# Fitting a nanobody to a helical face of RBAM_010030

The site on UPF0342 protein RBAM_010030, from Bacillus velezensis, poses a problem of mixed chemistry. Its helices place oily methionines and phenylalanines among polar glutamines and charged glutamates, so a binder must cover nonpolar surface without stranding polar groups away from water.

Target sequence: MAVHFYDAAYDLEKALRNSDEYSRLRGLYDQVNADESAKRMFDNFRNVQLQLQQKQMSGEEITQEEVEQAQKTVALVQQHELISQLMEAEQRMSMLIGELNKIIMKPLEELYGSQQ

Starting nanobody: EVQLVESGGGLVQPGGSLRLSCAASGFYSGNTTDSWVRQAPGKGLEWIGRITGGGSTAYNPSLQSLVTISRDNSKNTLYLQMNSLRAEDTATYYCARREEIFPYRMYWGQGTTVTVSS

Predicted complex (target, then binder):
Amino acid sequence: MAVHFYDAAYDLEKALRNSDEYSRLRGLYDQVNADESAKRMFDNFRNVQLQLQQKQMSGEEITQEEVEQAQKTVALVQQHELISQLMEAEQRMSMLIGELNKIIMKPLEELYGSQQ
Amino acid sequence: EVQLVESGGGLVQPGGSLRLSCAASGFYSGNTTDSWVRQAPGKGLEWIGRITGGGSTAYNPSLQSLVTISRDNSKNTLYLQMNSLRAEDTATYYCARREEIFPYRMYWGQGTTVTVSS
């Protein structure tokens, strides 16, 4: 009985792995990491964003210079053909996961009436 | 596309209260951490606080007695309630949203201006 949930979860994992969304994301991720220049740019973008996030979570002051640096790195990655495609694929994956979570939460939403 | 739009700014008298809204679109609201920040004229950004998808809040200690952050997942909207406003609270107020799946992805609104003046 308890294993029944896990069987369904593994079927969902398998469907996700076989989805066009995952295939595209995986392919673009591999391409970015294989391109030395693109990888360096993407890694820098992620590091800058995560540092700002850490400061927001801790309540530390974020300077105007840090905001400008973050905006410049966003602009650079958005103009990069390969990285921008990766970021689009990440957004599509995020939307897919959101729709799956909505389906999973539906019984609780129906019972309590306030979720999602 | 992901968009955040702040509203509710304007002129308010000292001692007054104001509620700002941040409407989000293109998001799934359960997997985000949302924040309010402000920027007074000529100053850097000041973090106000954040709220998780589960409703857990954290605030800048210097502001926590003045502000309350909430979110309405059914409307995909983040709120900032501000009370006992002073001239020093004059600023542009921004909302920001971080996706928990891709945590380096942070989105910012355009800002809404609050002026506290007689």

Every structure and binding effect described here is predicted by computer rather than measured. Each trial alters the baseline, the best design so far. Residues belong to the binder unless marked as the target's, and numbering runs sequentially along each chain. CDR1, CDR2 and CDR3 are the nanobody's binding loops.

## CDR3 and the bases of the loops

Problem: What happens when Ile101 in CDR3 changes to Glu?

Solution: Predicted binding stays about level, and the baseline stands. Ile101 rests against target Ile97, a natural nonpolar pairing. The glutamate cannot be placed reliably, so contacts do not explain why a charge is tolerated.

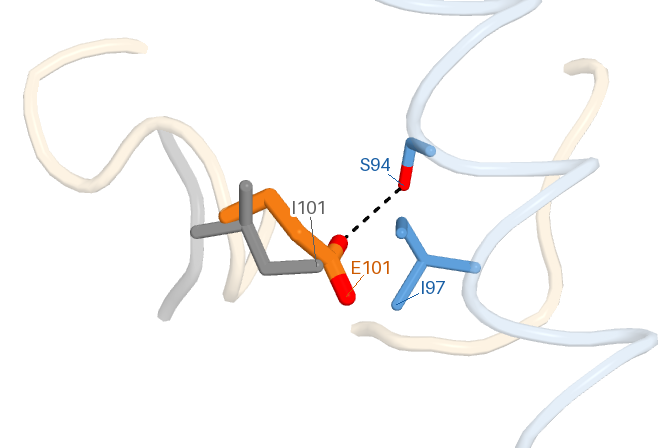
Ile101 to Glu near target Ser94 and Ile97, with the old side chain gray, the new one orange and target residues blue. Throughout, dashed lines are the polar contacts of just the one model drawn; the discussion ignores those that don't recur across predictions.

Problem: How does Ser35 to Tyr in CDR1 fare alongside Arg98 to Thr in CDR3?

Solution: The pair is expected to hurt slightly and is dropped. Ser35 grazes target Gln56, while Arg98 lies against target Gln53. Threonine may lack the reach, or tyrosine may crowd its neighbors, but both placements are uncertain.

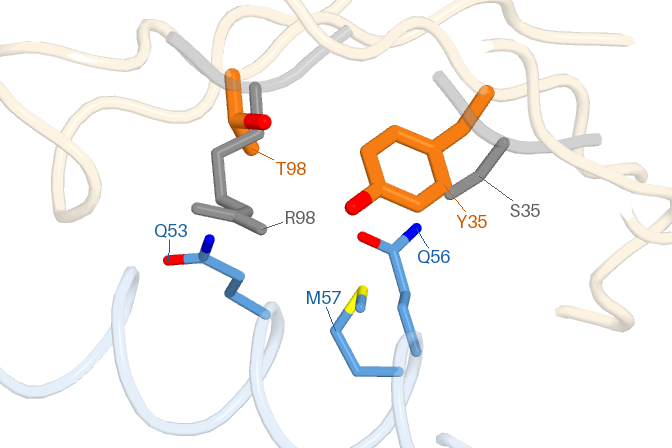
Arg98 to Thr and Ser35 to Tyr, with target Gln53, Gln56 and Met57.

Problem: What does Thr33 to Phe do in CDR1?

Solution: It makes little predicted difference and is not kept. Thr33 only brushes target Met57. An aromatic ring can suit methionine, but this one has no well-defined position.

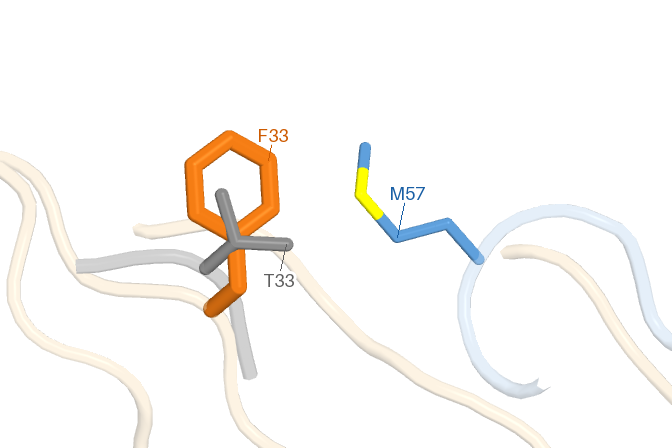
Thr33 to Phe beside target Met57.

Problem: What follows from Arg50 to Phe in CDR2 with Arg98 to Gln?

Solution: Together they are predicted to weaken binding, so both arginines stay. Arg50 scarcely reaches target Met57, and Arg98 meets target Gln53. Neither replacement is placed with confidence, and either could be responsible.

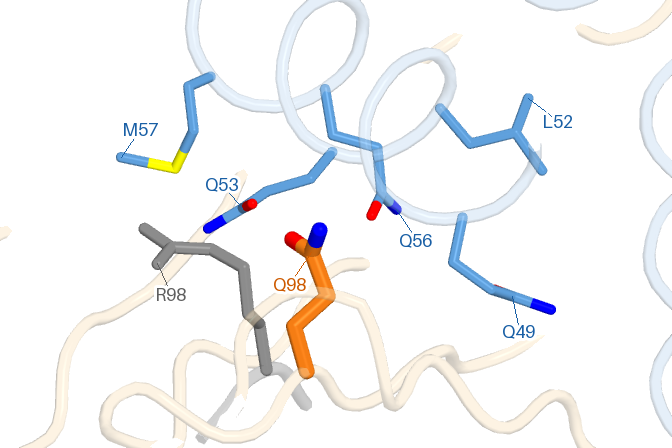
Arg98 to Gln among target Gln49, Leu52, Gln53, Gln56 and Met57.

## CDR1 and the flanks of CDR3

Problem: What is the effect of Tyr28 to Gln in CDR1 plus Met106 to His in CDR3?

Solution: This pair is predicted to strengthen binding and enters the baseline. The binder shifts, and position 28 trades target Gly98 and Asn101 for target Met95. Where Met106 only skimmed target Gln49 and Gln56, His106 sits against target Gln49 and Gln53 and hydrogen-bonds to target Gln56.

A polar ring plausibly suits this glutamine cluster, but neither change is tested alone. The shift also brings Leu45, Tyr107 and Gly109 to target Ile62, Val74 and Gln71, respectively.

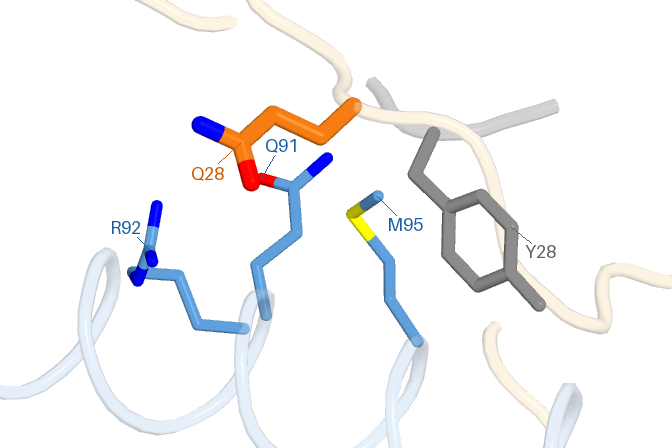
Tyr28 to Gln near target Gln91, Arg92 and Met95, with the old binder laid onto the new pose.

Problem: Where do Gln28 to Asp and Arg98 to Ser lead?

Solution: Expected binding hardly moves, and neither is adopted. Asp28 still touches target Met95, while the short serine nearly loses target Gln53. Framework hydrogen bonds to target Glu61 and Ile62 appear as others vanish, perhaps balancing out. Arg98 therefore seems replaceable in this setting.

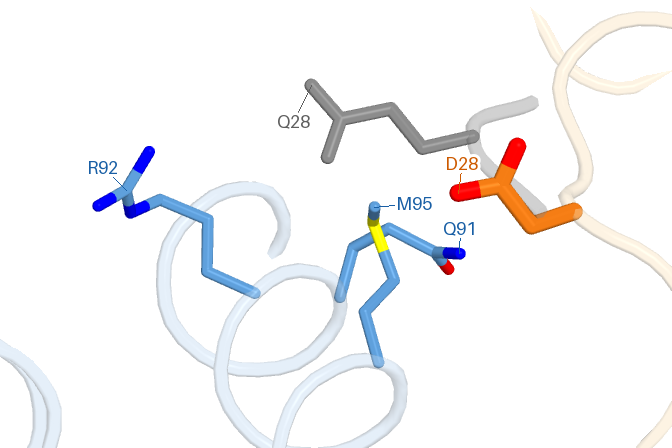
Gln28 to Asp with target Gln91, Arg92 and Met95.

Problem: How does the design respond to Arg105 to Met in CDR3?

Solution: The change is expected to help and is carried forward. Arginine formed a salt bridge with target Glu90 and both touched target Met87 and hydrogen-bonded to its backbone. Methionine instead lies along target Met87, Glu90 and Gln91. Glu99 and the Tyr104 backbone also gain hydrogen bonds to target Ser94 and Gln49, respectively. Stripping water from a charge is costly, so this packing and bonding may outweigh the salt bridge.

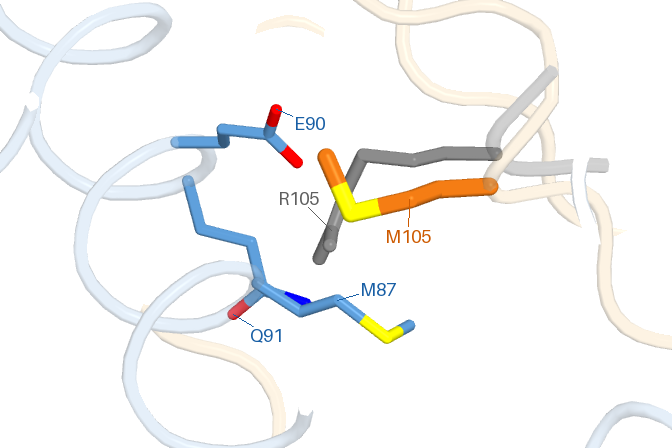
Arg105 to Met against target Met87, Glu90 and Gln91.

Problem: What comes of Gly30 to Tyr in CDR1 with Ile101 to Val?

Solution: The prediction is essentially unchanged, and the baseline stays. Gly30 barely reached target Met95, whereas tyrosine covers target Gly98 and Lys102. Valine keeps isoleucine's contacts with target Ser94 and Ile97, but Met105 loses target Gln91. Extra contacts need not improve a design.

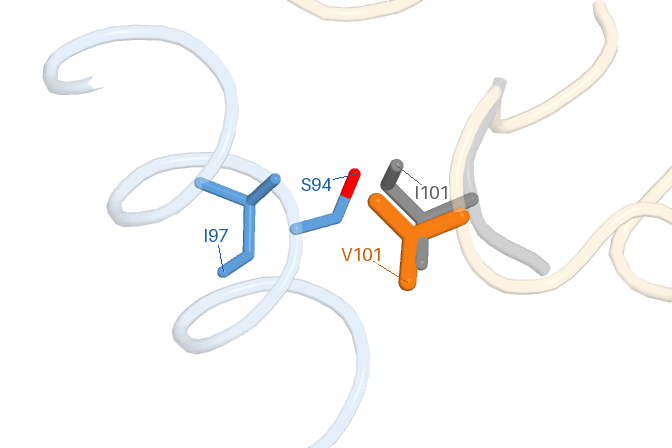
Ile101 to Val beside target Ser94 and Ile97.

Problem: What if Ile101 to Val is paired with Glu99 to Asp, also in CDR3?

Solution: Binding is predicted to strengthen greatly, making this the baseline. Both side chains shorten yet keep their partners: Asp99 hydrogen-bonds to target Ser94, and Val101 touches target Ser94 and Ile97. Asn31 gains contact with target Gly98, while Met105 loses target Met87.

The shorter acid may sacrifice less flexibility to make the same bond. However, Asp99 is never tested alone, and the contacts do not explain so large a gain.

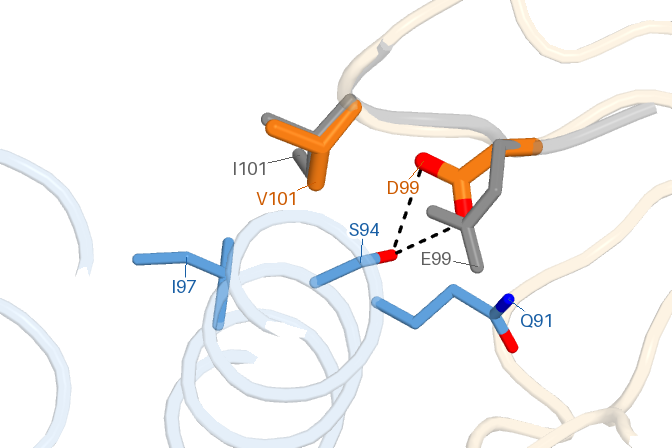
Ile101 to Val and Glu99 to Asp, with target Gln91, Ser94 and Ile97.

Problem: What happens when Gln28 to Tyr and His106 to Met restore the starting residues?

Solution: No clear effect on binding is predicted, so Gln28 and His106 remain. Positions 28 and 106 keep their backbone hydrogen bonds to target Gln91 and Gln49, respectively. Tyrosine gives up target Arg92 for target Gln91, Ser94 and Met95, hydrogen-bonding to the serine. The earlier advantage of Gln28 with His106 apparently depends on the surrounding sequence.

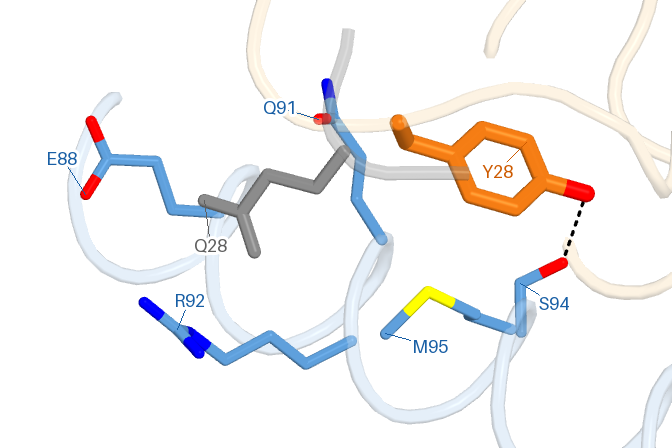
Gln28 to Tyr among target Glu88, Gln91, Arg92, Ser94 and Met95.

## The CDR3 tip and the aromatic positions

Problem: How do Val101 to Ile and Pro103 to Glu affect the design?

Solution: They are expected to hurt and are set aside. Isoleucine touches the same target residues as valine. Pro103 sat against target Gln53, but glutamate only grazes it and target Leu50. Losing proline's packing and rigidity is a plausible cause, though the larger residue at 101 may contribute.

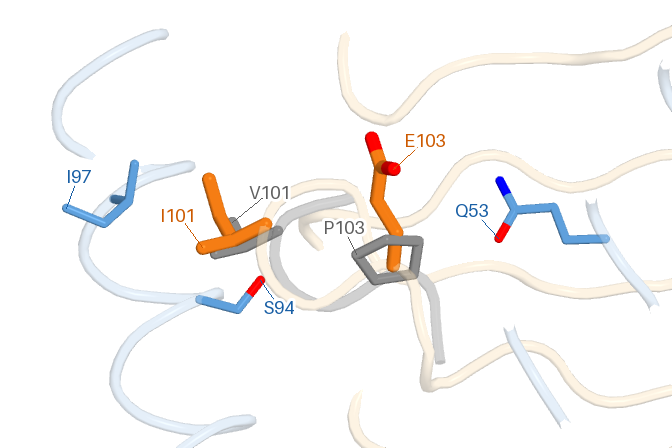
Val101 to Ile and Pro103 to Glu, with target Gln53, Ser94 and Ile97.

Problem: What does Phe27 to Leu in CDR1 bring?

Solution: Weaker binding is predicted, so Phe27 stays. Leucine actually makes fuller contact with target Gln91 than the ring did, although Met105 loses target Glu90. The local contact does not explain the result, and phenylalanine may instead support the loop's shape.

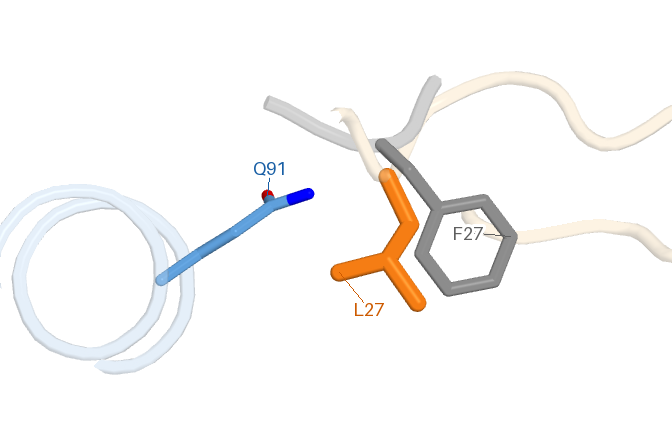
Phe27 to Leu beside target Gln91.

Problem: How does Met105 to Tyr compare with the baseline?

Solution: The two are expected to bind similarly, and methionine is retained. Tyrosine leaves target Gln91, lies against target Phe45, Met87 and Glu90, and hydrogen-bonds to that glutamate. Losses elsewhere may offset this: Asn31 no longer bonds to target Ser94 through its side chain, and Tyr104 loses target Phe42.

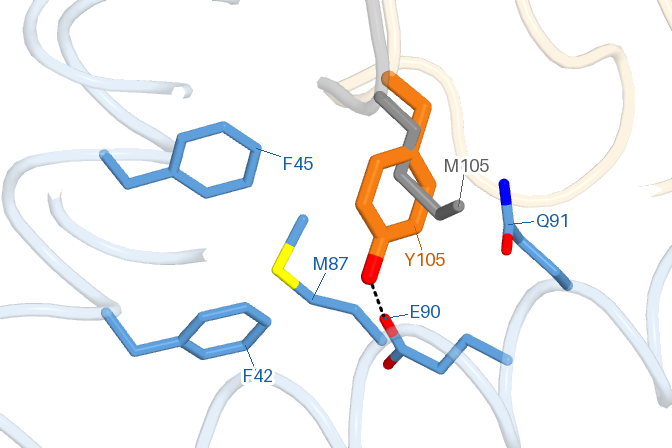
Met105 to Tyr with target Phe42, Phe45, Met87, Glu90 and Gln91.

Problem: What results from Phe27 to Gln together with Tyr107 to Met in CDR3?

Solution: The combination is predicted to weaken binding sharply and is discarded. Tyr107 covered the nonpolar target Val74 and Met87, whereas methionine finds no stable partner. Position 27 moves from the edge of target Gln91 to target Met95, the binder shifts, and Asn31 loses its hold on target Ser94 and Gly98. Removing either ring could contribute.

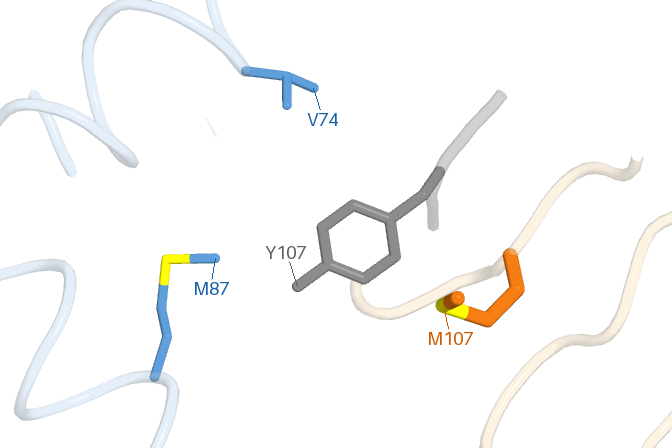
Tyr107 to Met near target Val74 and Met87.

Problem: What is the outcome of Tyr104 to Gln in CDR3?

Solution: This change is expected to hurt, so tyrosine stays. Glutamine preserves the hydrogen bonds to target Gln49 and Glu90 and still touches target Phe45 and Arg46. It loses the ring's packing against target Phe42, Gln49 and Glu90, suggesting that broad aromatic surface matters beyond the hydrogen bonds.

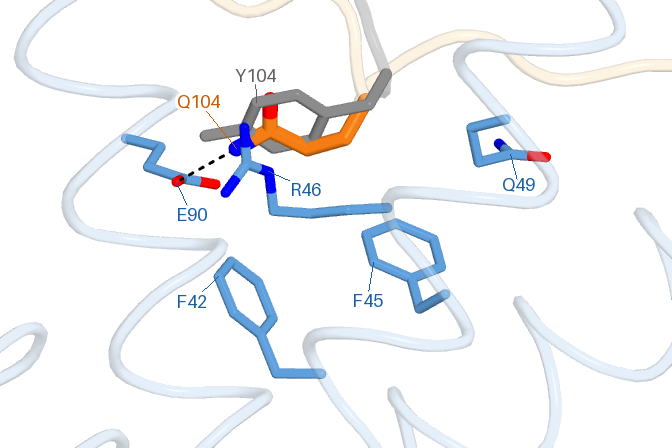
Tyr104 to Gln among target Phe42, Phe45, Arg46, Gln49 and Glu90.

## The whole interface

The best design overall is: EVQLVESGGGLVQPGGSLRLSCAASGFQSGNTTDSWVRQAPGKGLEWIGRITGGGSTAYNPSLQSLVTISRDNSKNTLYLQMNSLRAEDTATYYCARRDEVFPYMHYWGQGTTVTVSS

It carries Tyr28 to Gln, Glu99 to Asp, Ile101 to Val, Arg105 to Met and Met106 to His. It is predicted to bind far better than the start, with moderate confidence in the modelled interface.

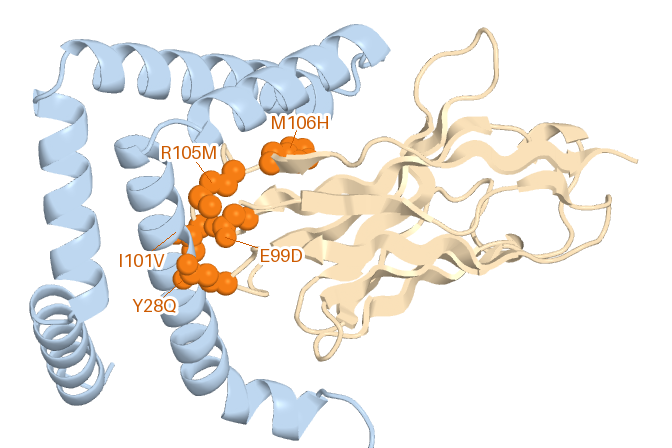
The final complex, with the target pale blue, the binder pale orange and side chains that differ from the start as orange spheres.

The predictions favor an interface centered on CDR3, with rings covering nonpolar patches: Tyr104 on target Phe42 and Phe45, Tyr107 on target Val74 and Met87, and the untested Phe102 on target Met93. Around target Ser94 and Ile97 they favor the compact pair Asp99 and Val101, supported by Asn31. At 105, uncharged methionine is preferred to arginine, and tyrosine does about as well as methionine.

Positions 28 and 106 bond through their backbones and accept either Gln with His or Tyr with Met. The predictions argue against giving up the rings of Phe27 or Tyr104 and, less certainly because those changes came in pairs, against replacing Pro103 or Tyr107.